An arginine on a loop, with a phenylalanine beside it, marks one edge of the binding site on the PpiC domain of the chaperone SurA from Albidiferax ferrireducens. The binder is an antibody Fv with a heavy chain (HC) and a light chain (LC).

Target sequence: VTQSRARHILLRVSPQLTESAARDKLNEFKKRVAAGQADFAALARDHSQDGSAAQGGDLGWANPGMFVPEFEAVMNSLTPGQISEPLVSRFGVHLIQLME

Starting design: VH: DVQLQESGPSLVKPSQTLSLTCSVTGDSFIRGDWSWIRKFPGNRLEYMGYVYIPRATDYNPSLKSRISITRDTSKNQYYLDLNSVTTEDTATYYCANDNGAYWGQGTLVTVSA VL: DIVLTQSPATLSVTPGNSVSLSCRASQSVSRRLHWYQQKSHESPRLLIKYASTLASGIPSRFSGSGSGTDFTLSINSVETEDFGMYFCQQEYYMVPTFGGGTKLEIK

Backbone model:
């Protein structure tokens, strides 16, 4: 069994932030991180909306099956260091980075 | 054949902590999110909160100051702790998995002095 | 604060007839609206997910339609096993909320 370690930034959909706007914001974050102009963990601490934000979005080491299927599918399509396209799930919109 | 089963006390006194366990039996570990939902007298359902990936939980804002949902995947168990209960917390409590695809049978918890 | 209003509160029907149950959302929930059945002394059972997708194991006499704020659950040729409570639930805005339910009973 191979464990995965990923981090993410979650933006919740609300009357104040549409799904489309959340995707746009996460794409902007992805571009800044890719350009070396922002730190993923700092963006997560400042913007992410679940409990992982306090750890820079770090989800820790986890076994297969500990992630909802749509998240796990995207995470498994990444190579280490790669940042995903924004993923819509029923919990909000995610930007995922595979760490190891 | 997967089964979810709630267990815990059926009677809790006001101001105490309500602690419930959801145990999973049957085949392998069920993937997906884990949630607690309760049904009040009068047929009103309330989604209490969920966990969907490691370290990520989300709680009903009305409960956020006193609720905790945790899991122990080595035991295939999921937990609800609700602090400082009042008689208004009397309800049937359900655990559910995978966006409501699987539900436990429910356990009635009465909060009474 | 998404309120789901289900109507009617009670619907009486003779087995064999078809019915439609309404769920109206106070704000658009897109297609992220699910329907559950709950019979007496049973747990809720998922019927329809994402407005119109039939859940696994659910008979084809159940169907769902709608988007935005207006949603309908239809039961074609109601069977005696279909009597009970029906709830809609939205998950567009977290945390999810439920409607107040419609009781389907024998006429």
């Amino acid at each position: 069994v191979t464990q995965s370690r990923a981090r993410h930034i979650l933006l919740r959909v609300s009357p104040q932030l549409t799904e489309s706007a959340a995707r746009d914001k996460l794409n902007e974050f992805k571009k800044r991180v890719a350009a070396g102009q922002a730190d993923f963990a700092a963006l997560a601490r400042d913007h992410s909306q679940d409990g992982s934000a306090a750890q820079g979005g770090d989800l820790g080491w986890a076994n297969p099956g500990m992630f909802v299927p749509e998240f796990e599918a995207v995470m498994n399509s990444l190579t280490p260091g790669q940042i995903s396209e924004p993923l819509v799930s029923r919990f909000g919109v995610h930007l995922i980075q595979l760490m190891e | 054949d997967v089964q979810l089963q709630e267990s815990g006390p059926s009677l809790v006194k006001p101001s105490q902590t309500l602690s419930l366990t959801c145990s999973v039996t049957g085949d392998s570990f069920i993937r997906g999110d884990w949630s607690w939902i309760r049904k009040f007298p009068g047929n009103r359902l309330e989604y209490m909160g969920y966990v969907y990936i490691p370290r990520a939980t989300d709680y009903n804002p009305s409960l956020k100051s006193r609720i905790s949902i945790t899991r122990d995947t080595s035991k295939n168990q999921y937990y609800l702790d609700l602090n400082s209960v009042t008689t208004e917390d009397t309800a049937t409590y359900y655990c559910a998995n995978d966006n409501g695809a699987y539900w436990g049978q429910g356990t009635l918890v009465t909060v009474s002095a | 604060d998404i309120v789901l209003t289900q109507s009617p509160a009670t619907l009486s029907v003779t087995p064999g007839n078809s019915v439609s149950l309404s769920c109206r959302a106070s704000q658009s929930v897109s297609r992220r609206l699910h329907w559950y059945q709950q019979k007496s002394h049973e747990s809720p059972r998922l019927l329809i997910k994402y407005a119109s997708t039939l859940a696994s194991g659910i008979p084809s006499r159940f169907s769902g339609s709608g988007s935005g704020t207006d949603f309908t659950l239809s039961i074609n040729s109601v069977e005696t096993e279909d009597f009970g409570m029906y709830f809609c639930q939205q998950e567009y805005y977290m945390v999810p909320t439920f409607g107040g339910g419609t009781k389907l009973e024998i006429k």

All structures and outcomes here are computed predictions, not measurements. Numbering is sequential along each chain, and residues without HC or LC belong to the target.

That arginine, Arg90, starts out forming salt bridges with HC Asp33 and LC Glu91, while CDR-H2 lies against a hydrophobic patch that includes Leu59, Phe67 and Phe71. Each mutant is made from the working design, the best so far.

## Mutant 1

HC Gly32→Thr/Arg55→Tyr is expected to hurt and is dropped. HC Arg55 hydrogen-bonds to the backbone of target Asp58 and rests on Leu59, whereas tyrosine only grazes that area. HC position 32 makes little contact either way. Hydrogen bonds to the Val68 and Met66 backbones also disappear, suggesting that the binder shifts.

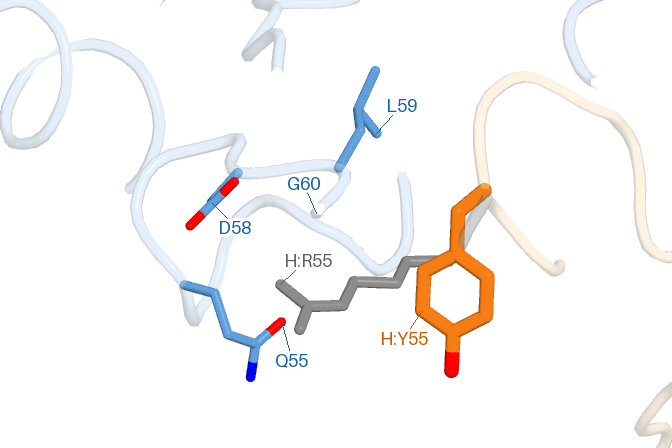
HC Arg55→Tyr, with the old side chain gray, the new one orange, and target Gln55, Asp58, Leu59 and Gly60 blue. These views use one predicted model apiece and draw its polar contacts as dashes; some don't hold up in repeat predictions, and the text doesn't count them.

## Mutant 2

With HC Asp33→Asn/LC Arg32→Trp, binding is far less likely, by the model, and no reliable pose emerges. Both original residues hold Arg90, one by its charge and the other by its backbone. Neutral asparagine cannot keep the salt bridge, and tryptophan may fit poorly, so either could be responsible.

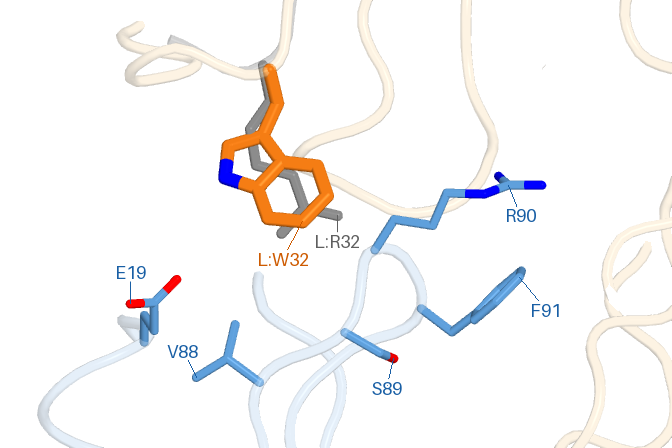
LC Arg32→Trp laid onto the earlier pose, near target Ser89, Arg90 and Phe91.

## Mutant 3

HC Tyr52→Trp/Ile53→Gly/LC Arg32→Asp is less likely to bind, by the model. Tryptophan keeps the backbone hydrogen bond to Val68 and reaches His8, Phe67 and Phe71, but loses the bond to Asp50. Glycine gives up isoleucine's packing, and aspartate lets go of Arg90. Elsewhere, HC Arg55 gains a salt bridge to target Asp58 while HC Arg31 loses one to Glu72.

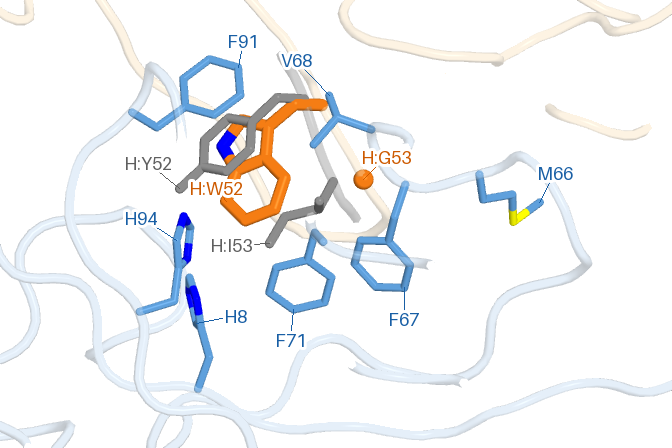
HC Tyr52→Trp/Ile53→Gly among target His8, Phe67, Val68, Phe71 and Phe91.

## Mutant 4

HC Ile53→Lys/Asp58→Gly is expected to hurt badly, and the antibody cannot be placed with confidence. Lysine would bring a charge into the hydrophobic patch, where shedding water is costly. Glycine removes the salt bridge from HC Asp58 to Arg12, a second plausible penalty.

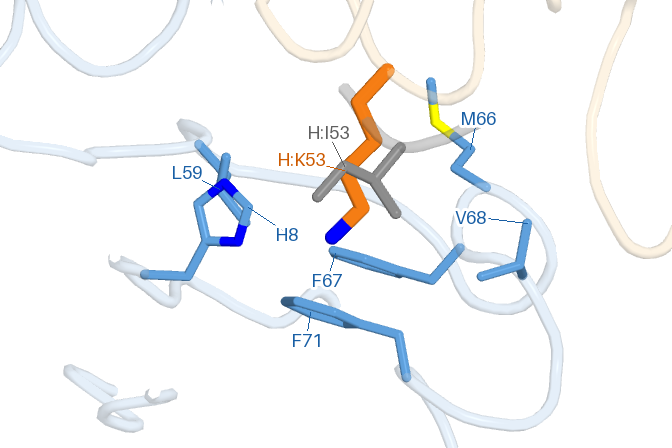
HC Ile53→Lys laid onto the earlier pose, beside target Leu59, Phe67 and Phe71.

## Mutant 5

HC Ile53→Gly/LC Arg32→Tyr makes binding much less likely, by the model, leaving no dependable pose. It removes the side chains that cover the patch and bond to the Arg90 backbone. Mutant 3 retains a pose with the same glycine, perhaps because its tryptophan covers part of the patch, although its LC mutation also differs.

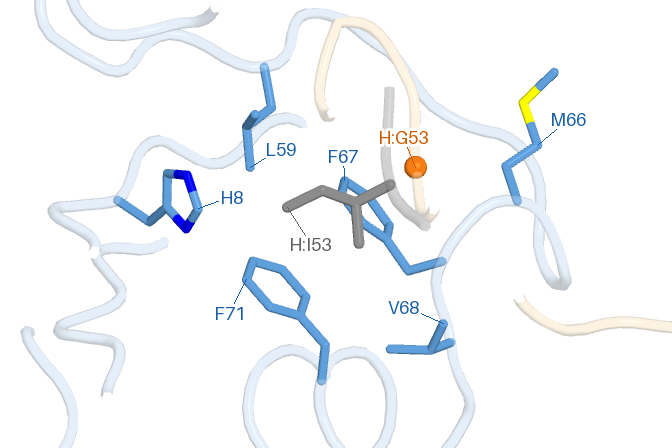
HC Ile53→Gly facing target Leu59, Phe67 and Phe71.

## Mutant 6

HC Ile53→Leu/LC Tyr92→Phe is expected to help and replaces the start as the working design. Leucine keeps Leu59, Phe67 and Phe71 and adds His8, while HC Pro54 now meets Leu59. LC Phe92 lies against Val13 just as tyrosine does. Leucine branches farther from the backbone and may settle into the patch more comfortably, but neither mutation is tested alone.

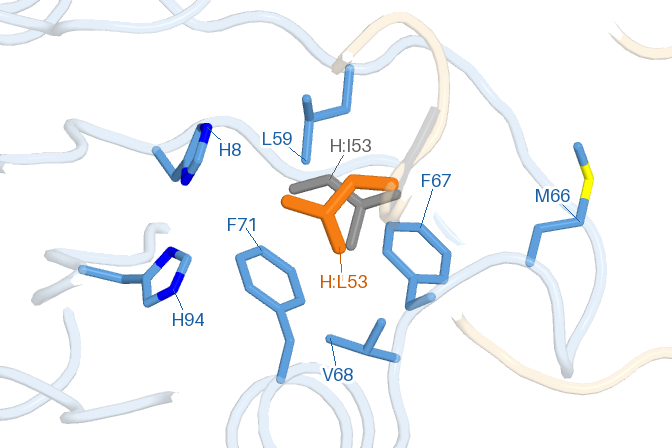
HC Ile53→Leu with target His8, Leu59, Phe67 and Phe71.

## Mutant 7

HC Tyr50→Trp/Tyr52→Arg is far less likely to bind, by the model. Both tyrosines lean on Phe91, and HC Tyr52 also contacts Val68, His94 and Asp50. With no trustworthy pose, the cause is a guess: tryptophan may crowd Phe91, or arginine may bury a charge where a ring fits.

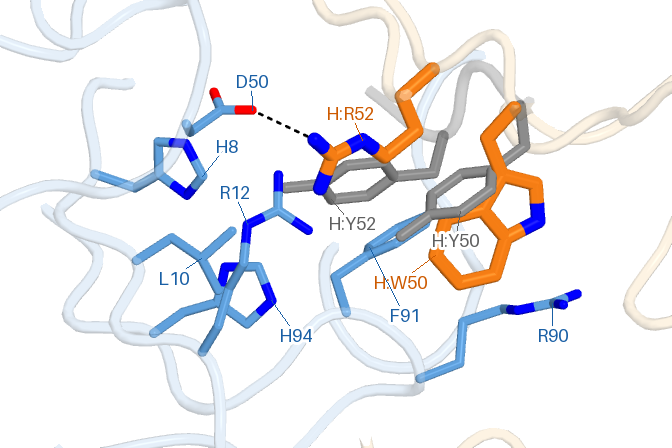
HC Tyr50→Trp/Tyr52→Arg near target Asp50, Phe91 and His94.

## Mutant 8

HC Ile30→Thr/LC Arg32→Ile/Glu91→Asp is expected to hurt. The shorter LC Asp91 still pairs with Arg90, HC position 30 still only brushes Gly65, and LC Met94 gains contact with Arg12. The clearest loss is the hydrogen bond from LC Arg32 to the Arg90 backbone, which an isoleucine side chain cannot supply.

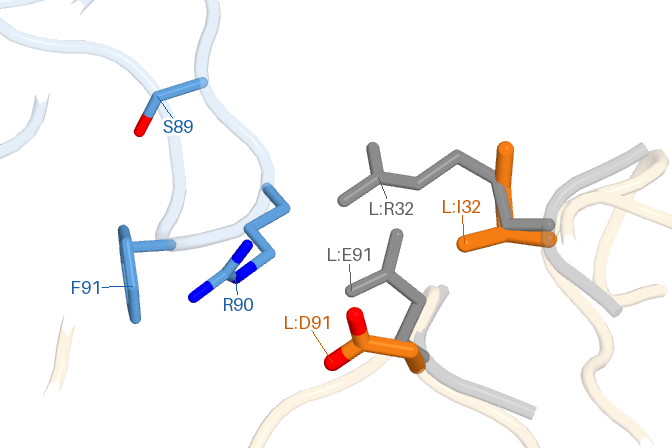
LC Arg32→Ile/Glu91→Asp beside target Ser89, Arg90 and Phe91.

## Mutant 9

For HC Tyr52→Asn/LC Arg32→Leu, the model finds binding much less likely and settles on no convincing pose. Asparagine is probably too small and polar to replace a ring against Phe91. Leucine, like isoleucine before it, has no side-chain donor for the Arg90 backbone.

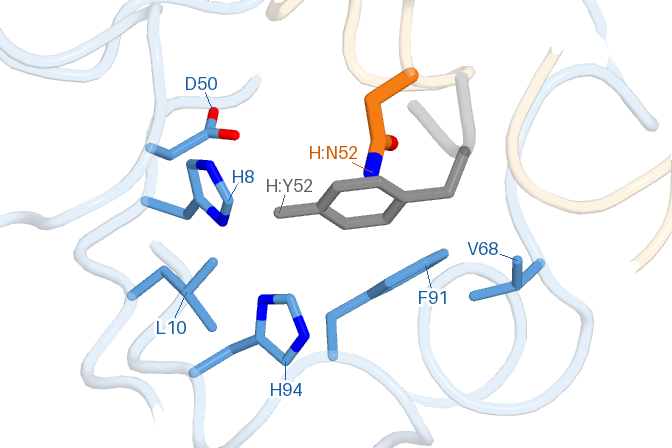
HC Tyr52→Asn among target Asp50, Val68, Phe91 and His94.

## Mutant 10

HC Tyr50→Ile/Leu53→Tyr is expected to hurt severely, and its placement is uncertain. One mutation takes a ring away from Phe91. The other puts a larger ring with a polar hydroxyl into the patch, which may lack room for it.

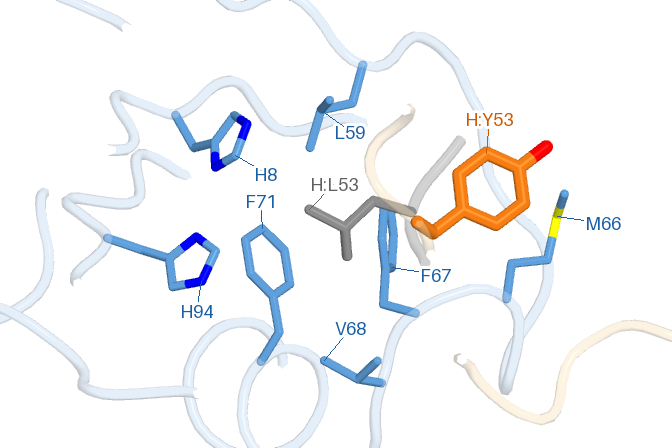
HC Leu53→Tyr facing target His8, Leu59, Phe67 and Phe71.

## Mutant 11

HC Leu53→Ile/Thr57→Leu leaves the antibody far less likely to bind, by the model, with no reliable pose. Isoleucine is accommodated in the starting design, so suspicion falls on HC Leu57. The threonine it replaces scarcely reaches Asp50, however, and the contacts do not explain so large a drop.

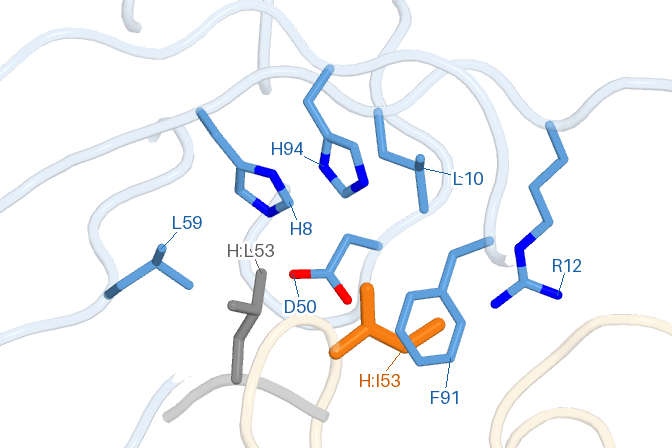
HC Leu53→Ile with target His8, Leu10, Leu59 and His94.

## Mutant 12

HC Tyr52→Asn/LC Phe92→Asn is expected to hurt greatly and yields no credible pose. Small amides replace the rings against Phe91 and Val13. Both mutants carrying HC Asn52 fare badly, which suggests a need for nonpolar bulk there, though each has a second mutation.

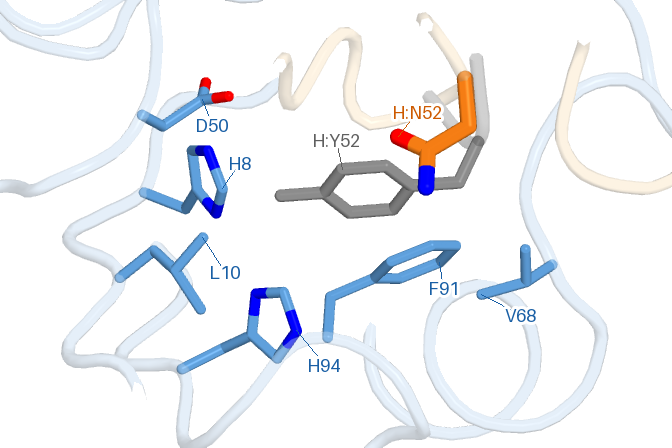
HC Tyr52→Asn near target Leu10, Val68 and Phe91.

## Mutant 13

HC Tyr50→His/Tyr52→Phe/LC Phe92→Trp is more likely to bind, by the model, and succeeds mutant 6 as the working design. HC Phe52 loses the Asp50 hydrogen bond and the packing against Val68 and His94, but gains Leu10 and keeps both Phe91 and the Val68 backbone bond. HC His50 still meets Phe91, and LC Trp92 still meets Val13. The hydroxyl of HC Tyr52 thus appears dispensable, although the gain cannot be assigned to any one mutation.

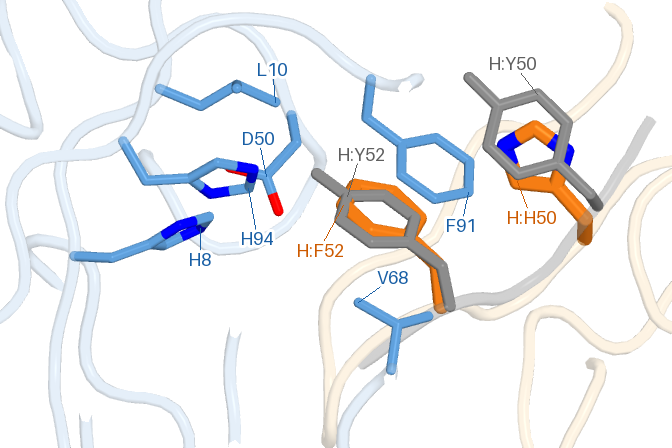
HC Tyr50→His/Tyr52→Phe among target Leu10, Asp50, Val68 and Phe91.

## Mutant 14

HC Leu53→Phe/Thr57→Ala is expected to hurt a great deal. Phenylalanine touches the same patch residues as leucine, but HC Phe52 loses Leu10 and its Val68 backbone bond, and HC Pro54 loses Ala62. The bigger ring may push the loop out of place. Alanine gives up only faint contacts, though an effect on loop shape is possible, and LC Met94 picks up Arg12.

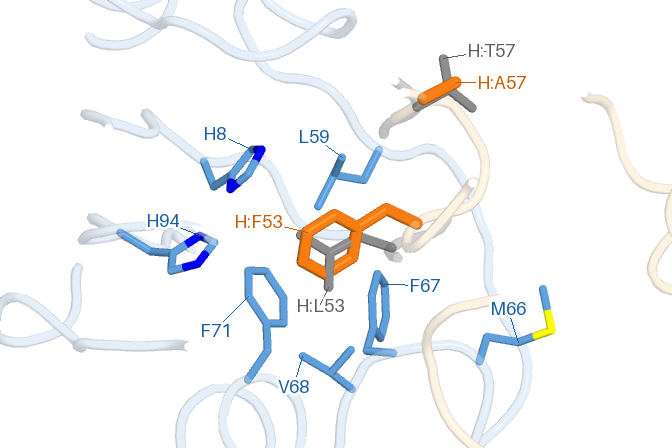
HC Leu53→Phe/Thr57→Ala with target Leu59, Phe67, Val68 and Phe71.

## Mutant 15

With HC Pro54→Ser/LC Trp92→Arg, binding is far less likely, by the model, and the pose is unresolved. Proline nestles against Leu59, Ala62, Met66 and Phe67, so serine probably sacrifices both packing and loop rigidity. Arginine meanwhile puts a charge where a ring covers Val13.

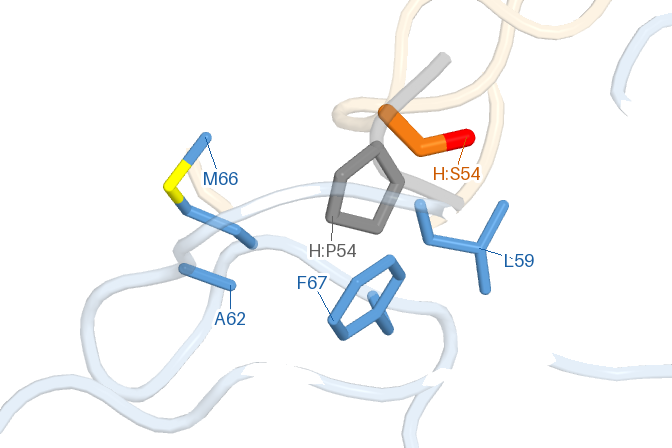
HC Pro54→Ser beside target Leu59, Ala62, Met66 and Phe67.

## The resulting design

Mutant 13 is the best overall, differing from the start by HC Tyr50→His/Tyr52→Phe/Ile53→Leu/LC Tyr92→Trp. By the model it is far more likely to bind than the start, with moderate confidence in its interface.

Final design: VH: DVQLQESGPSLVKPSQTLSLTCSVTGDSFIRGDWSWIRKFPGNRLEYMGHVFLPRATDYNPSLKSRISITRDTSKNQYYLDLNSVTTEDTATYYCANDNGAYWGQGTLVTVSA VL: DIVLTQSPATLSVTPGNSVSLSCRASQSVSRRLHWYQQKSHESPRLLIKYASTLASGIPSRFSGSGSGTDFTLSINSVETEDFGMYFCQQEWYMVPTFGGGTKLEIK

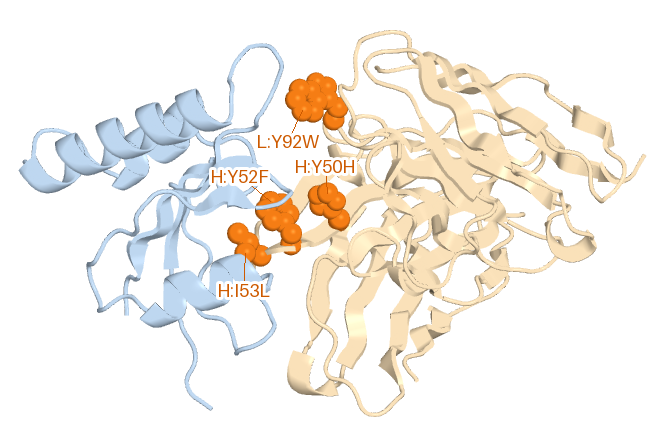
The whole final complex, with the target pale blue, the binder pale orange and side chains that differ from the start as orange spheres.

## What the target wants

The predictions favor a closely fitted, nonpolar CDR-H2. That means a ring at HC 52 against Leu10 and Phe91, with its backbone bonded to Val68, leucine at HC 53 on the Leu59, Phe67 and Phe71 patch, and proline at HC 54. Rings are also favored at HC 50, against Phe91, and at LC 92, against Val13.

Around this core, they favor keeping the charge pairs: HC Asp33 and LC Glu91 with Arg90, HC Asp58 with Arg12, and HC Arg31 with Glu72. Arginines at LC 32 and HC 55 supply hydrogen bonds to the target backbone.

Because the mutations come in groups, single-position rules remain inferences. The predictions argue against charged or small polar residues in the core, glycine or an aromatic ring at HC 53, and replacing HC Thr57 or LC Arg32.